# Mutating an antibody Fv against MsrA

The target is peptide methionine sulfoxide reductase MsrA from the DPANN group.

Target sequence: MKATFGAGCFWHVQESFDKLEGVKSTEVGYMGGHKKEPSYKEVCRGETGHTEVCQVEYDPKKVSYNELLDIFWNIHDPFYKAKTQYRSVIFYHSPKQKELAEKALKGLEKKHKRKPATDIEKAATFWKAEDYHQKYYKKGFLRKVCRM

Starting Fv, with each chain numbered sequentially: VH: DVQLQESGPSLVKPSQTLSLTCSVTGDFTIFVRLSWIRKFPGNRLEYMGYVFASGNANYNPSLKSRISITRDTSKNQYYLDLNSVTTEDTATYYCANIFHNYWGQGTLVTVSA VL: DIVLTQSPATLSVTPGNSVSLSCRASQSVGRFLHWYQQKSHESPRLLIKYASRRASGIPSRFSGSGSGTDFTLSINSVETEDFGMYFCQQTEFLPYTFGGGTKLEIK

Computed backbone of the complex, before any changes:
């Protein structure tokens, strides 16, 4: 099954989901904007409407969507309103995912007595990011910190 | 790998502010939230609150008038300040990222006249 | 606040035997219930997350079950290194809360 999240810089987002048993694969890319085939530099300029996302393929017998949501909430600040490139967003792939995401968001708002900045949107075309960005922290590069 | 280490005074007088530092070393890309937890004599654990790397914090309501959790991202340090302490604040204090299961070793703070 | 009631408070067991530890929540926490072990002078060690998911590196003799309000940690064939305190924790509601603990001791 697929799940897609934007939670800031997709380098650490991918690393966080890749560690989880039951996640079959992950890819980072761009979603939610209007420009087709966007490049990283175009997304960084902020005029494409795209958000950095991690798309997760998972085995629902080993990890639930609610567990993926828990990871999502714990790897970024969902109350911080970031620019579109780094916004908090859940891109749902099914009516069930939408229902679970909305319930979790309401729960988070009640729990913290504060409205999250997280958007919940229907999944759109996933534009795979350049190979350089895929699994960045595993490629033996110096561990560069994403600047958000 | 990530390592956490609490530091600060082991003895604080009543009415003073308890101030602790959590130093984070290693891979910083996974450290977006830091929690403080304390363990009282008698093995009762209390979740005190947390701070995001953004600076947004959430506090246990039982402590909210006395607690501040902050951070300095340039130093990879996180701070706990607990004002107006009493002997009932005597505990072992831990910093942790509970989601990634990283815990400091803990530091015992005694509040005594 | 969500109260987690652990029972029994103390459990004496001969190594090689199996035990079950109970945690009951004052209202449903779904599956957002986690189990920790803490030995003297050590930090808490995560055993089970999300009621039944064993944490990395935890031996298969540890297992968790339950959802909602009633949760169980089972230890099959207790080993001498298993003695110590066991805590449940809920993360469904803020503030997060811990149970009062169960002391597992040698009989």
């Amino acid at each position: 099954m697929k799940a897609t999240f934007g939670a800031g810089c997709f380098w650490h987002v991918q690393e966080s989901f890749d560690k989880l048993e039951g996640v079959k694969s992950t890819e980072v890319g761009y979603m939610g904007g209007h420009k087709k085939e966007p490049s990283y530099k175009e997304v960084c300029r902020g005029e494409t409407g795209h958000t950095e996302v991690c798309q997760v393929e998972y085995d629902p017998k080993k990890v639930s969507y609610n567990e993926l949501l828990d990871i999502f909430w714990n790897i970024h600040d969902p109350f911080y309103k970031a620019k579109t490139q780094y916004r908090s967003v859940i891109f749902y792939h099914s009516p069930k995912q939408k229902e679970l995401a909305e319930k979790a968001l309401k729960g988070l708002e009640k729990k913290h007595k504060r409205k999250p900045a997280t958007d919940i949107e229907k999944a759109a075309t996933f534009w795979k990011a350049e190979d350089y960005h895929q699994k960045y922290y595993k490629k033996g590069f110096l561990r560069k910190v994403c600047r958000m | 790998d990530v390592q956490l280490q609490e530091s600060g005074p082991s003895l604080v007088k009543p009415s003073q502010t308890l101030s602790l530092t959590c130093s984070v070393t290693g891979d910083f890309t996974i450290f977006v939230r830091l929690s403080w937890i304390r363990k009282f004599p008698g093995n009762r654990l209390e979740y005190m609150g947390y701070v995001f790397a953004s600076g947004n914090a959430n506090y246990n309501p039982s402590l909210k008038s006395r607690i501040s959790i902050t951070r300095d991202t340039s130093k990879n340090q996180y701070y706990l300040d607990l004002n107006s302490v009493t002997t009932e604040d005597t505990a072992t204090y831990y910093c942790a990222n509970i989601f990634h299961n990283y815990w400091g070793q803990g530091t015992l703070v005694t509040v005594s006249a | 606040d969500i109260v987690l009631t652990q029972s029994p408070a103390t459990l004496s067991v001969t190594p090689g035997n199996s035990v079950s530890l109970s945690c009951r929540a004052s209202q449903s926490v779904g599956r957002f219930l986690h189990w920790y072990q803490q030995k003297s002078h050590e930090s808490p060690r995560l055993l089970i997350k999300y009621a039944s998911r064993r944490a990395s590196g935890i031996p298969s003799r540890f297992s968790g079950s339950g959802s909602g309000t009633d949760f169980t940690l089972s230890i099959n064939s207790v080993e001498t290194e298993d003695f110590g305190m066991y805590f449940c924790q809920q993360t469904e509601f803020l503030p997060y809360t811990f149970g009062g603990g169960t002391k597992l001791e040698i009989k």

All structures, and all judgments of whether a mutation strengthens, weakens or preserves binding, are computed rather than measured.

## 1. Light Phe93Leu

Light Phe93, in CDR-L3, only grazes target Lys111. Checked in silico, Phe93Leu looks like an upgrade, and this mutant becomes the running best.

Leucine makes the same marginal contact. Elsewhere, heavy Thr29 trades target Tyr137 for Val145 and loses its hydrogen bond to target Arg143. These contacts do not explain the gain.

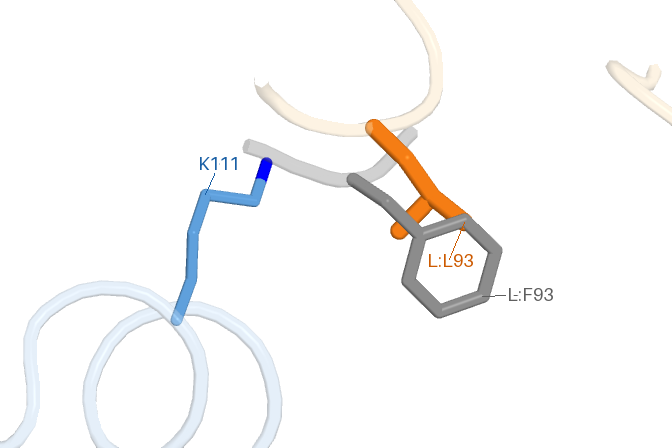
Light Phe93Leu, with the old side chain in gray, the new one in orange and target Lys111 in blue. Throughout, dashed lines are the polar contacts of just the one model drawn; only those that persist from model to model count as bonds in the text.

## 2. Heavy Phe52Val

Heavy Phe52, in CDR-H2, lies against the target loop of His76, Asp77, Pro78 and Phe79. Following Phe52Val, the antibody is expected to bind far less tightly, so phenylalanine stays.

The mutant cannot be placed reliably on the target. A short, branched valine probably cannot cover the surface that the ring spans.

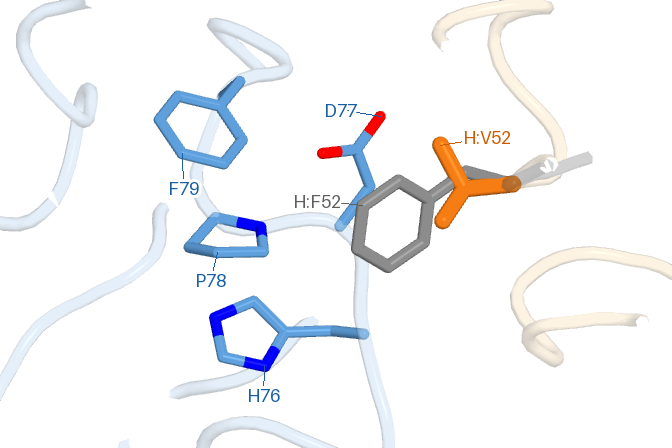
Heavy Phe52Val laid onto the earlier design's pose, with target His76, Asp77, Pro78 and Phe79.

## 3. Heavy Asn56Asp

Heavy Asn56, in CDR-H2, hydrogen-bonds to the target loop residues Asp77 and Arg114. With Asn56Asp, the modelled antibody holds the target less firmly, and the mutation is dropped.

Aspartate bonds to target His112 instead, while heavy Asn58 stops resting against that histidine. The carboxylate lacks the amide's hydrogen-bond donor, and its charge is probably unwelcome beside target Asp77.

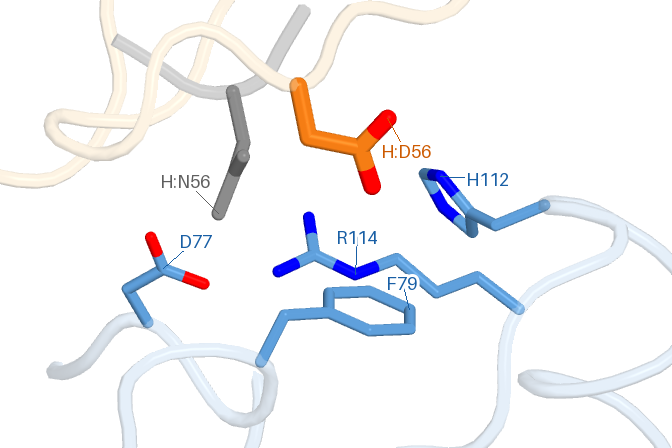
Heavy Asn56Asp with target Asp77, Phe79, His112 and Arg114.

## 4. Heavy Phe52Leu

Leucine now replaces the heavy Phe52 ring that covers target His76 through Phe79. In the prediction, Phe52Leu renders the antibody much less sticky toward the target, and the running best stands.

As with valine, no dependable pose emerges. Hydrophobicity alone seems insufficient, which suggests that this loop needs a broad, flat partner.

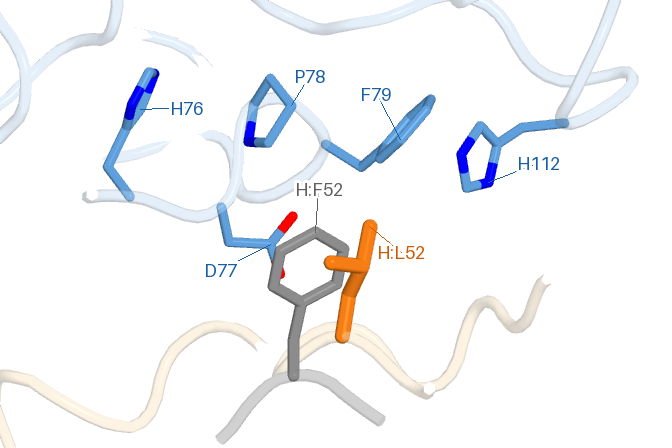
Heavy Phe52Leu with target His76, Asp77, Pro78, Phe79 and His112.

## 5. Light Tyr50Lys

Light Tyr50, in CDR-L2, hydrogen-bonds to Asp70 on a target helix. Assessed computationally, Tyr50Lys looks like a downgrade and is not kept.

Lysine forms a salt bridge with target Asp70, but light Phe32 loses contact with that residue, and light Arg53 loses its bond to the backbone of target Glu21. The rigid ring may help organize its neighbors in a way that a flexible lysine cannot.

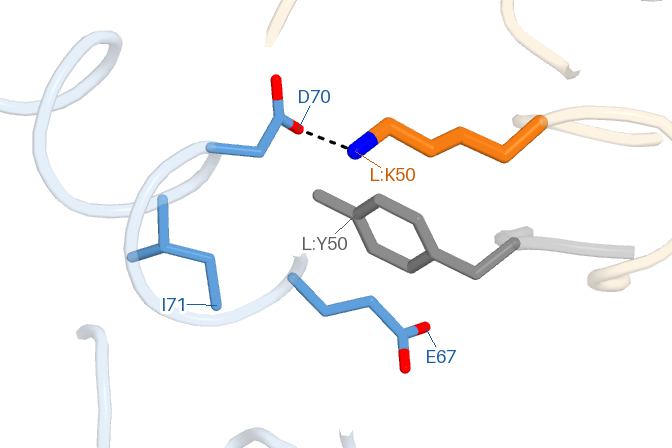
Light Tyr50Lys with target Glu67, Asp70 and Ile71.

## 6. Light Arg53Val

Light Arg53, in CDR-L2, rests against target Leu20 and Glu21, hydrogen-bonds to the target backbone at Glu21 and Lys62, and forms a salt bridge with target Glu67. Following Arg53Val, binding is predicted to be less tight, so arginine stays.

Valine merely brushes target Glu67. It lacks the reach, charge and hydrogen-bond donors of arginine, which likely accounts for the loss.

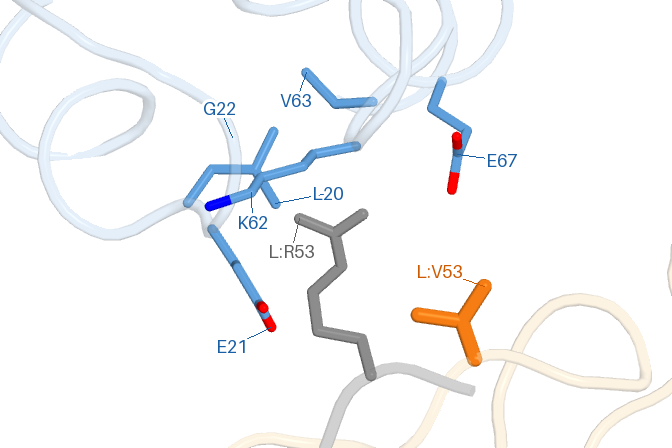
Light Arg53Val with target Leu20, Glu21, Lys62 and Glu67.

## 7. Light Tyr50Gly

This mutation removes the light Tyr50 side chain, whose hydroxyl bonds to target Asp70. With Tyr50Gly, the antibody is computed to hold the target less firmly, and tyrosine is retained.

Glycine makes no lasting contact, and light Arg53 again loses its bond to the target Glu21 backbone. Together, the lysine and glycine mutants suggest that tyrosine both engages the target and supports the surrounding contacts.

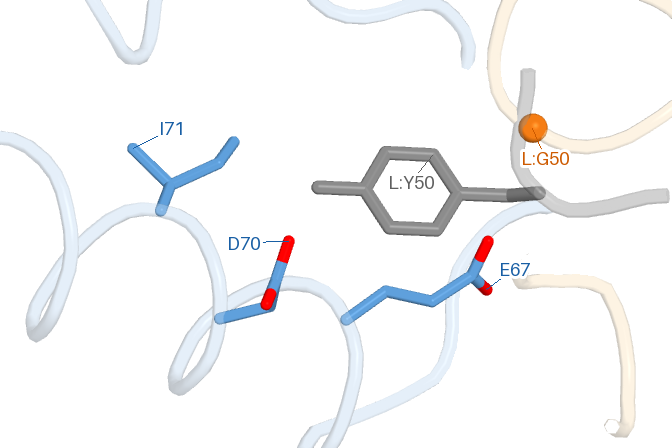
Light Tyr50Gly with target Glu67, Asp70 and Ile71.

## 8. Heavy Asn56Arg

Arginine replaces the heavy Asn56 amide that bonds to target Asp77 and Arg114. In the model, Asn56Arg makes the antibody less sticky toward the target, so it is set aside.

Arginine forms a salt bridge with target Asp77 and touches Phe79, but brings its positive charge close to target Arg114. The pose shifts, and the salt bridge from heavy Asp27 to target Arg143 is lost. A site between opposite charges apparently suits a compact, neutral amide, since either charge meets a repelling neighbor.

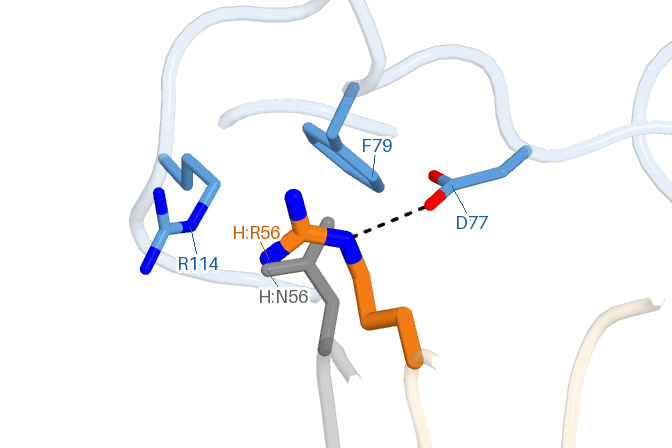
Heavy Asn56Arg with target Asp77, Phe79 and Arg114.

## 9. Heavy His100Ser

Heavy His100, in CDR-H3, makes only glancing contact with target Ser16. Checked in silico, His100Ser looks like an improvement, and it joins light Phe93Leu in the running best.

Serine has no consistent target partner. Light Arg31 gains a salt bridge with target Asp70 and light Tyr50 a hydrogen bond to target Asn74, while heavy Arg33 and Asn56 lose bonds to target Asn74 and Arg114, respectively. The smaller residue may let the interface settle differently, but any benefit seems indirect.

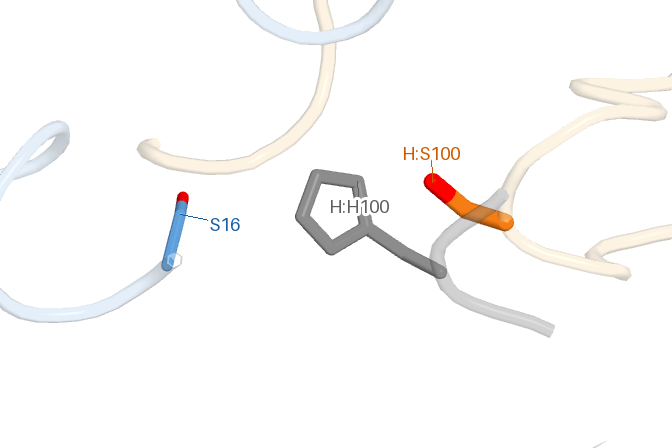
Heavy His100Ser with target Ser16.

## 10. Heavy Ser54Gln

Heavy Ser54, in CDR-H2, hydrogen-bonds to target Asp77 and nestles against both it and Tyr80. Following Ser54Gln, the antibody is expected to bind far less tightly, so serine remains.

Glutamine still touches target Tyr80 but loses Asp77, and light Arg53 loses a salt bridge with target Asp70. The longer side chain probably carries its polar group beyond the spot where the serine hydroxyl fits.

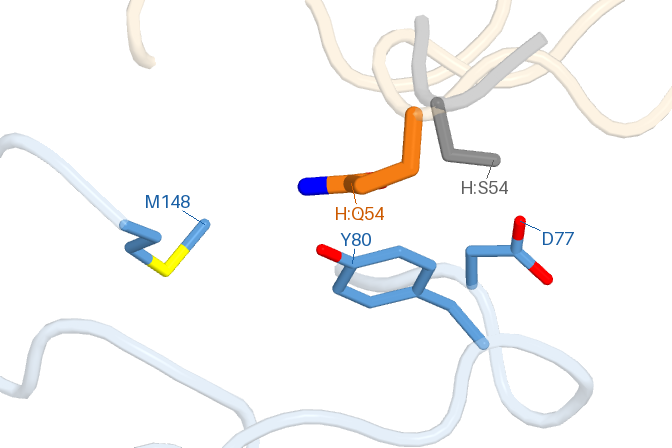
Heavy Ser54Gln with target Asp77, Tyr80 and Met148.

## 11. Light Pro95Asp

Light Pro95, in CDR-L3, has no persistent contact with the target. With Pro95Asp, the antibody is predicted to hold the target more firmly, and the mutation is carried forward.

Aspartate lies against Lys111 on a target helix and forms a salt bridge with it. Heavy Arg33 and Asn56 regain their bonds to target Asn74 and Arg114, while the recently gained bonds from light Arg31 and Tyr50 disappear. The new charge pair is a plausible cause, although removing proline may also relax the loop.

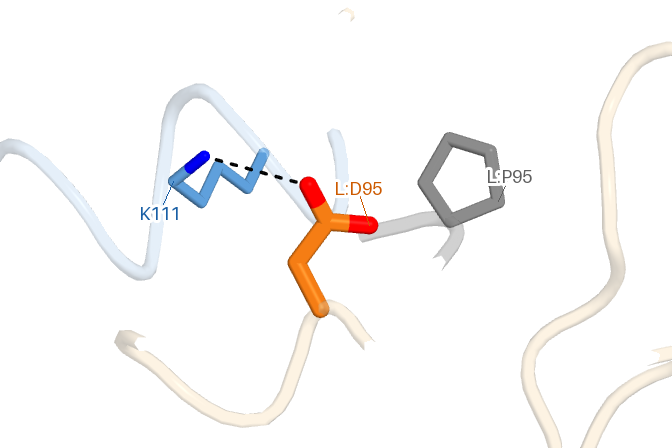
Light Pro95Asp with target Lys111, the old binder laid onto the new pose.

## 12. Heavy Phe28Tyr

Heavy Phe28, in CDR-H1, does not engage the target in any sustained way. By computation, Phe28Tyr leaves the antibody about as sticky as before, and the running best is unchanged.

Tyrosine likewise finds no regular partner, so its hydroxyl probably adds little. Neighboring heavy Asp27 loses its salt bridge with target Arg143 and light Leu94 gains contact with target Pro78, with no clear net effect.

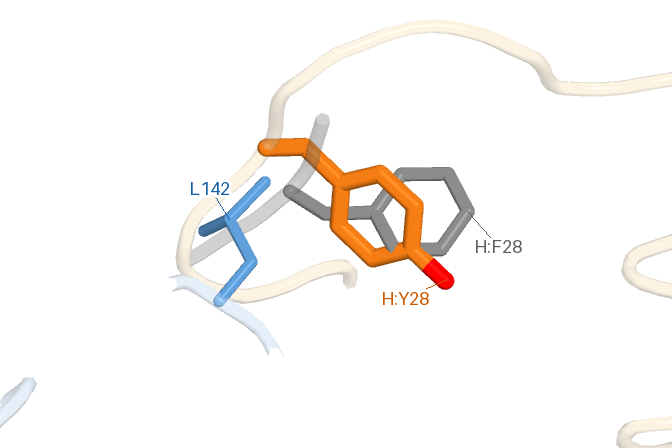
Heavy Phe28Tyr with target Leu142.

## 13. Light Leu94Met

Light Leu94, in CDR-L3, sits against the helical target residues Trp73, Asn74 and Leu108. Tested in silico, Leu94Met looks like a wash and is not adopted.

Methionine keeps target Trp73 and Asn74 and exchanges Leu108 for Pro78. This patch seems to accept either medium-sized hydrophobic side chain.

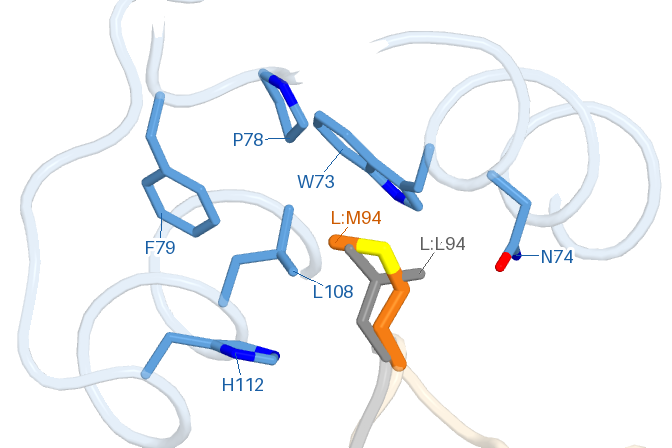
Light Leu94Met with target Trp73, Asn74, Pro78 and Leu108.

## 14. Light Phe32Gln

Light Phe32, in CDR-L1, lies along the target helix at Asn66, Glu67 and Asp70. Following Phe32Gln, the antibody is predicted to bind less tightly, so phenylalanine is kept.

Glutamine touches only target Asp70, and heavy Tyr50 loses its hold on target His112. Even on this polar surface, the coverage of a ring appears to be worth more than an amide.

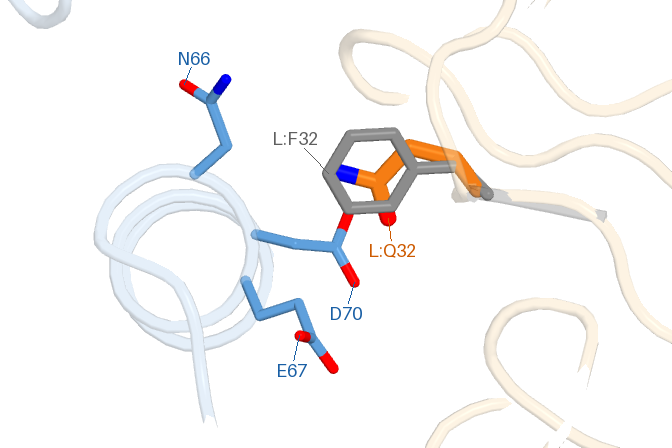
Light Phe32Gln with target Asn66, Glu67 and Asp70.

## The overall best design

The best design carries light Phe93Leu, heavy His100Ser and light Pro95Asp, and is predicted to bind far better than the starting Fv.

Final sequence: VH: DVQLQESGPSLVKPSQTLSLTCSVTGDFTIFVRLSWIRKFPGNRLEYMGYVFASGNANYNPSLKSRISITRDTSKNQYYLDLNSVTTEDTATYYCANIFSNYWGQGTLVTVSA VL: DIVLTQSPATLSVTPGNSVSLSCRASQSVGRFLHWYQQKSHESPRLLIKYASRRASGIPSRFSGSGSGTDFTLSINSVETEDFGMYFCQQTELLDYTFGGGTKLEIK

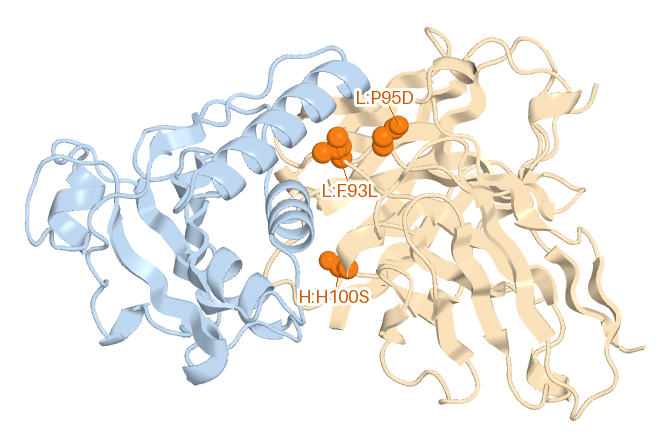
The whole final complex, with the target in pale blue, the antibody in pale orange and side chains that differ from the start as orange spheres.

## What this target wants from a binder

The predictions are most sensitive to mutations where CDR-H2 meets the target loop from His76 to Tyr80. They favor an aromatic ring at heavy 52, a small hydrogen-bonding serine at heavy 54, and a neutral amide at heavy 56, between target Asp77 and Arg114.

Along the acidic target helix bearing Glu67 and Asp70, they favor rings at light 32 and 50 and a long, positive arginine at light 53. In CDR-L3, they favor aspartate at light 95 opposite target Lys111, leucine or methionine at light 94, and leucine at light 93, which in the final model lies against target Ala104, Gly107, Leu108 and Lys111. Serine is preferred to histidine at heavy 100, despite making no stable contact. Other modelled contacts, such as heavy Tyr50 with target His112 and heavy Phe99 with target Ile71, Asn74 and Ile75, remain untested by mutation.

Above all, the predictions argue against smaller aliphatic residues at heavy 52 and the longer glutamine at heavy 54. They also disfavor either charge at heavy 56, loss of the rings at light 32 or 50, and a short hydrophobic residue at light 53. A new salt bridge is favored where it engages a previously idle position, as at light 95, but not where it displaces a well-fitted hydrogen-bonding residue, as at light 50 and heavy 56.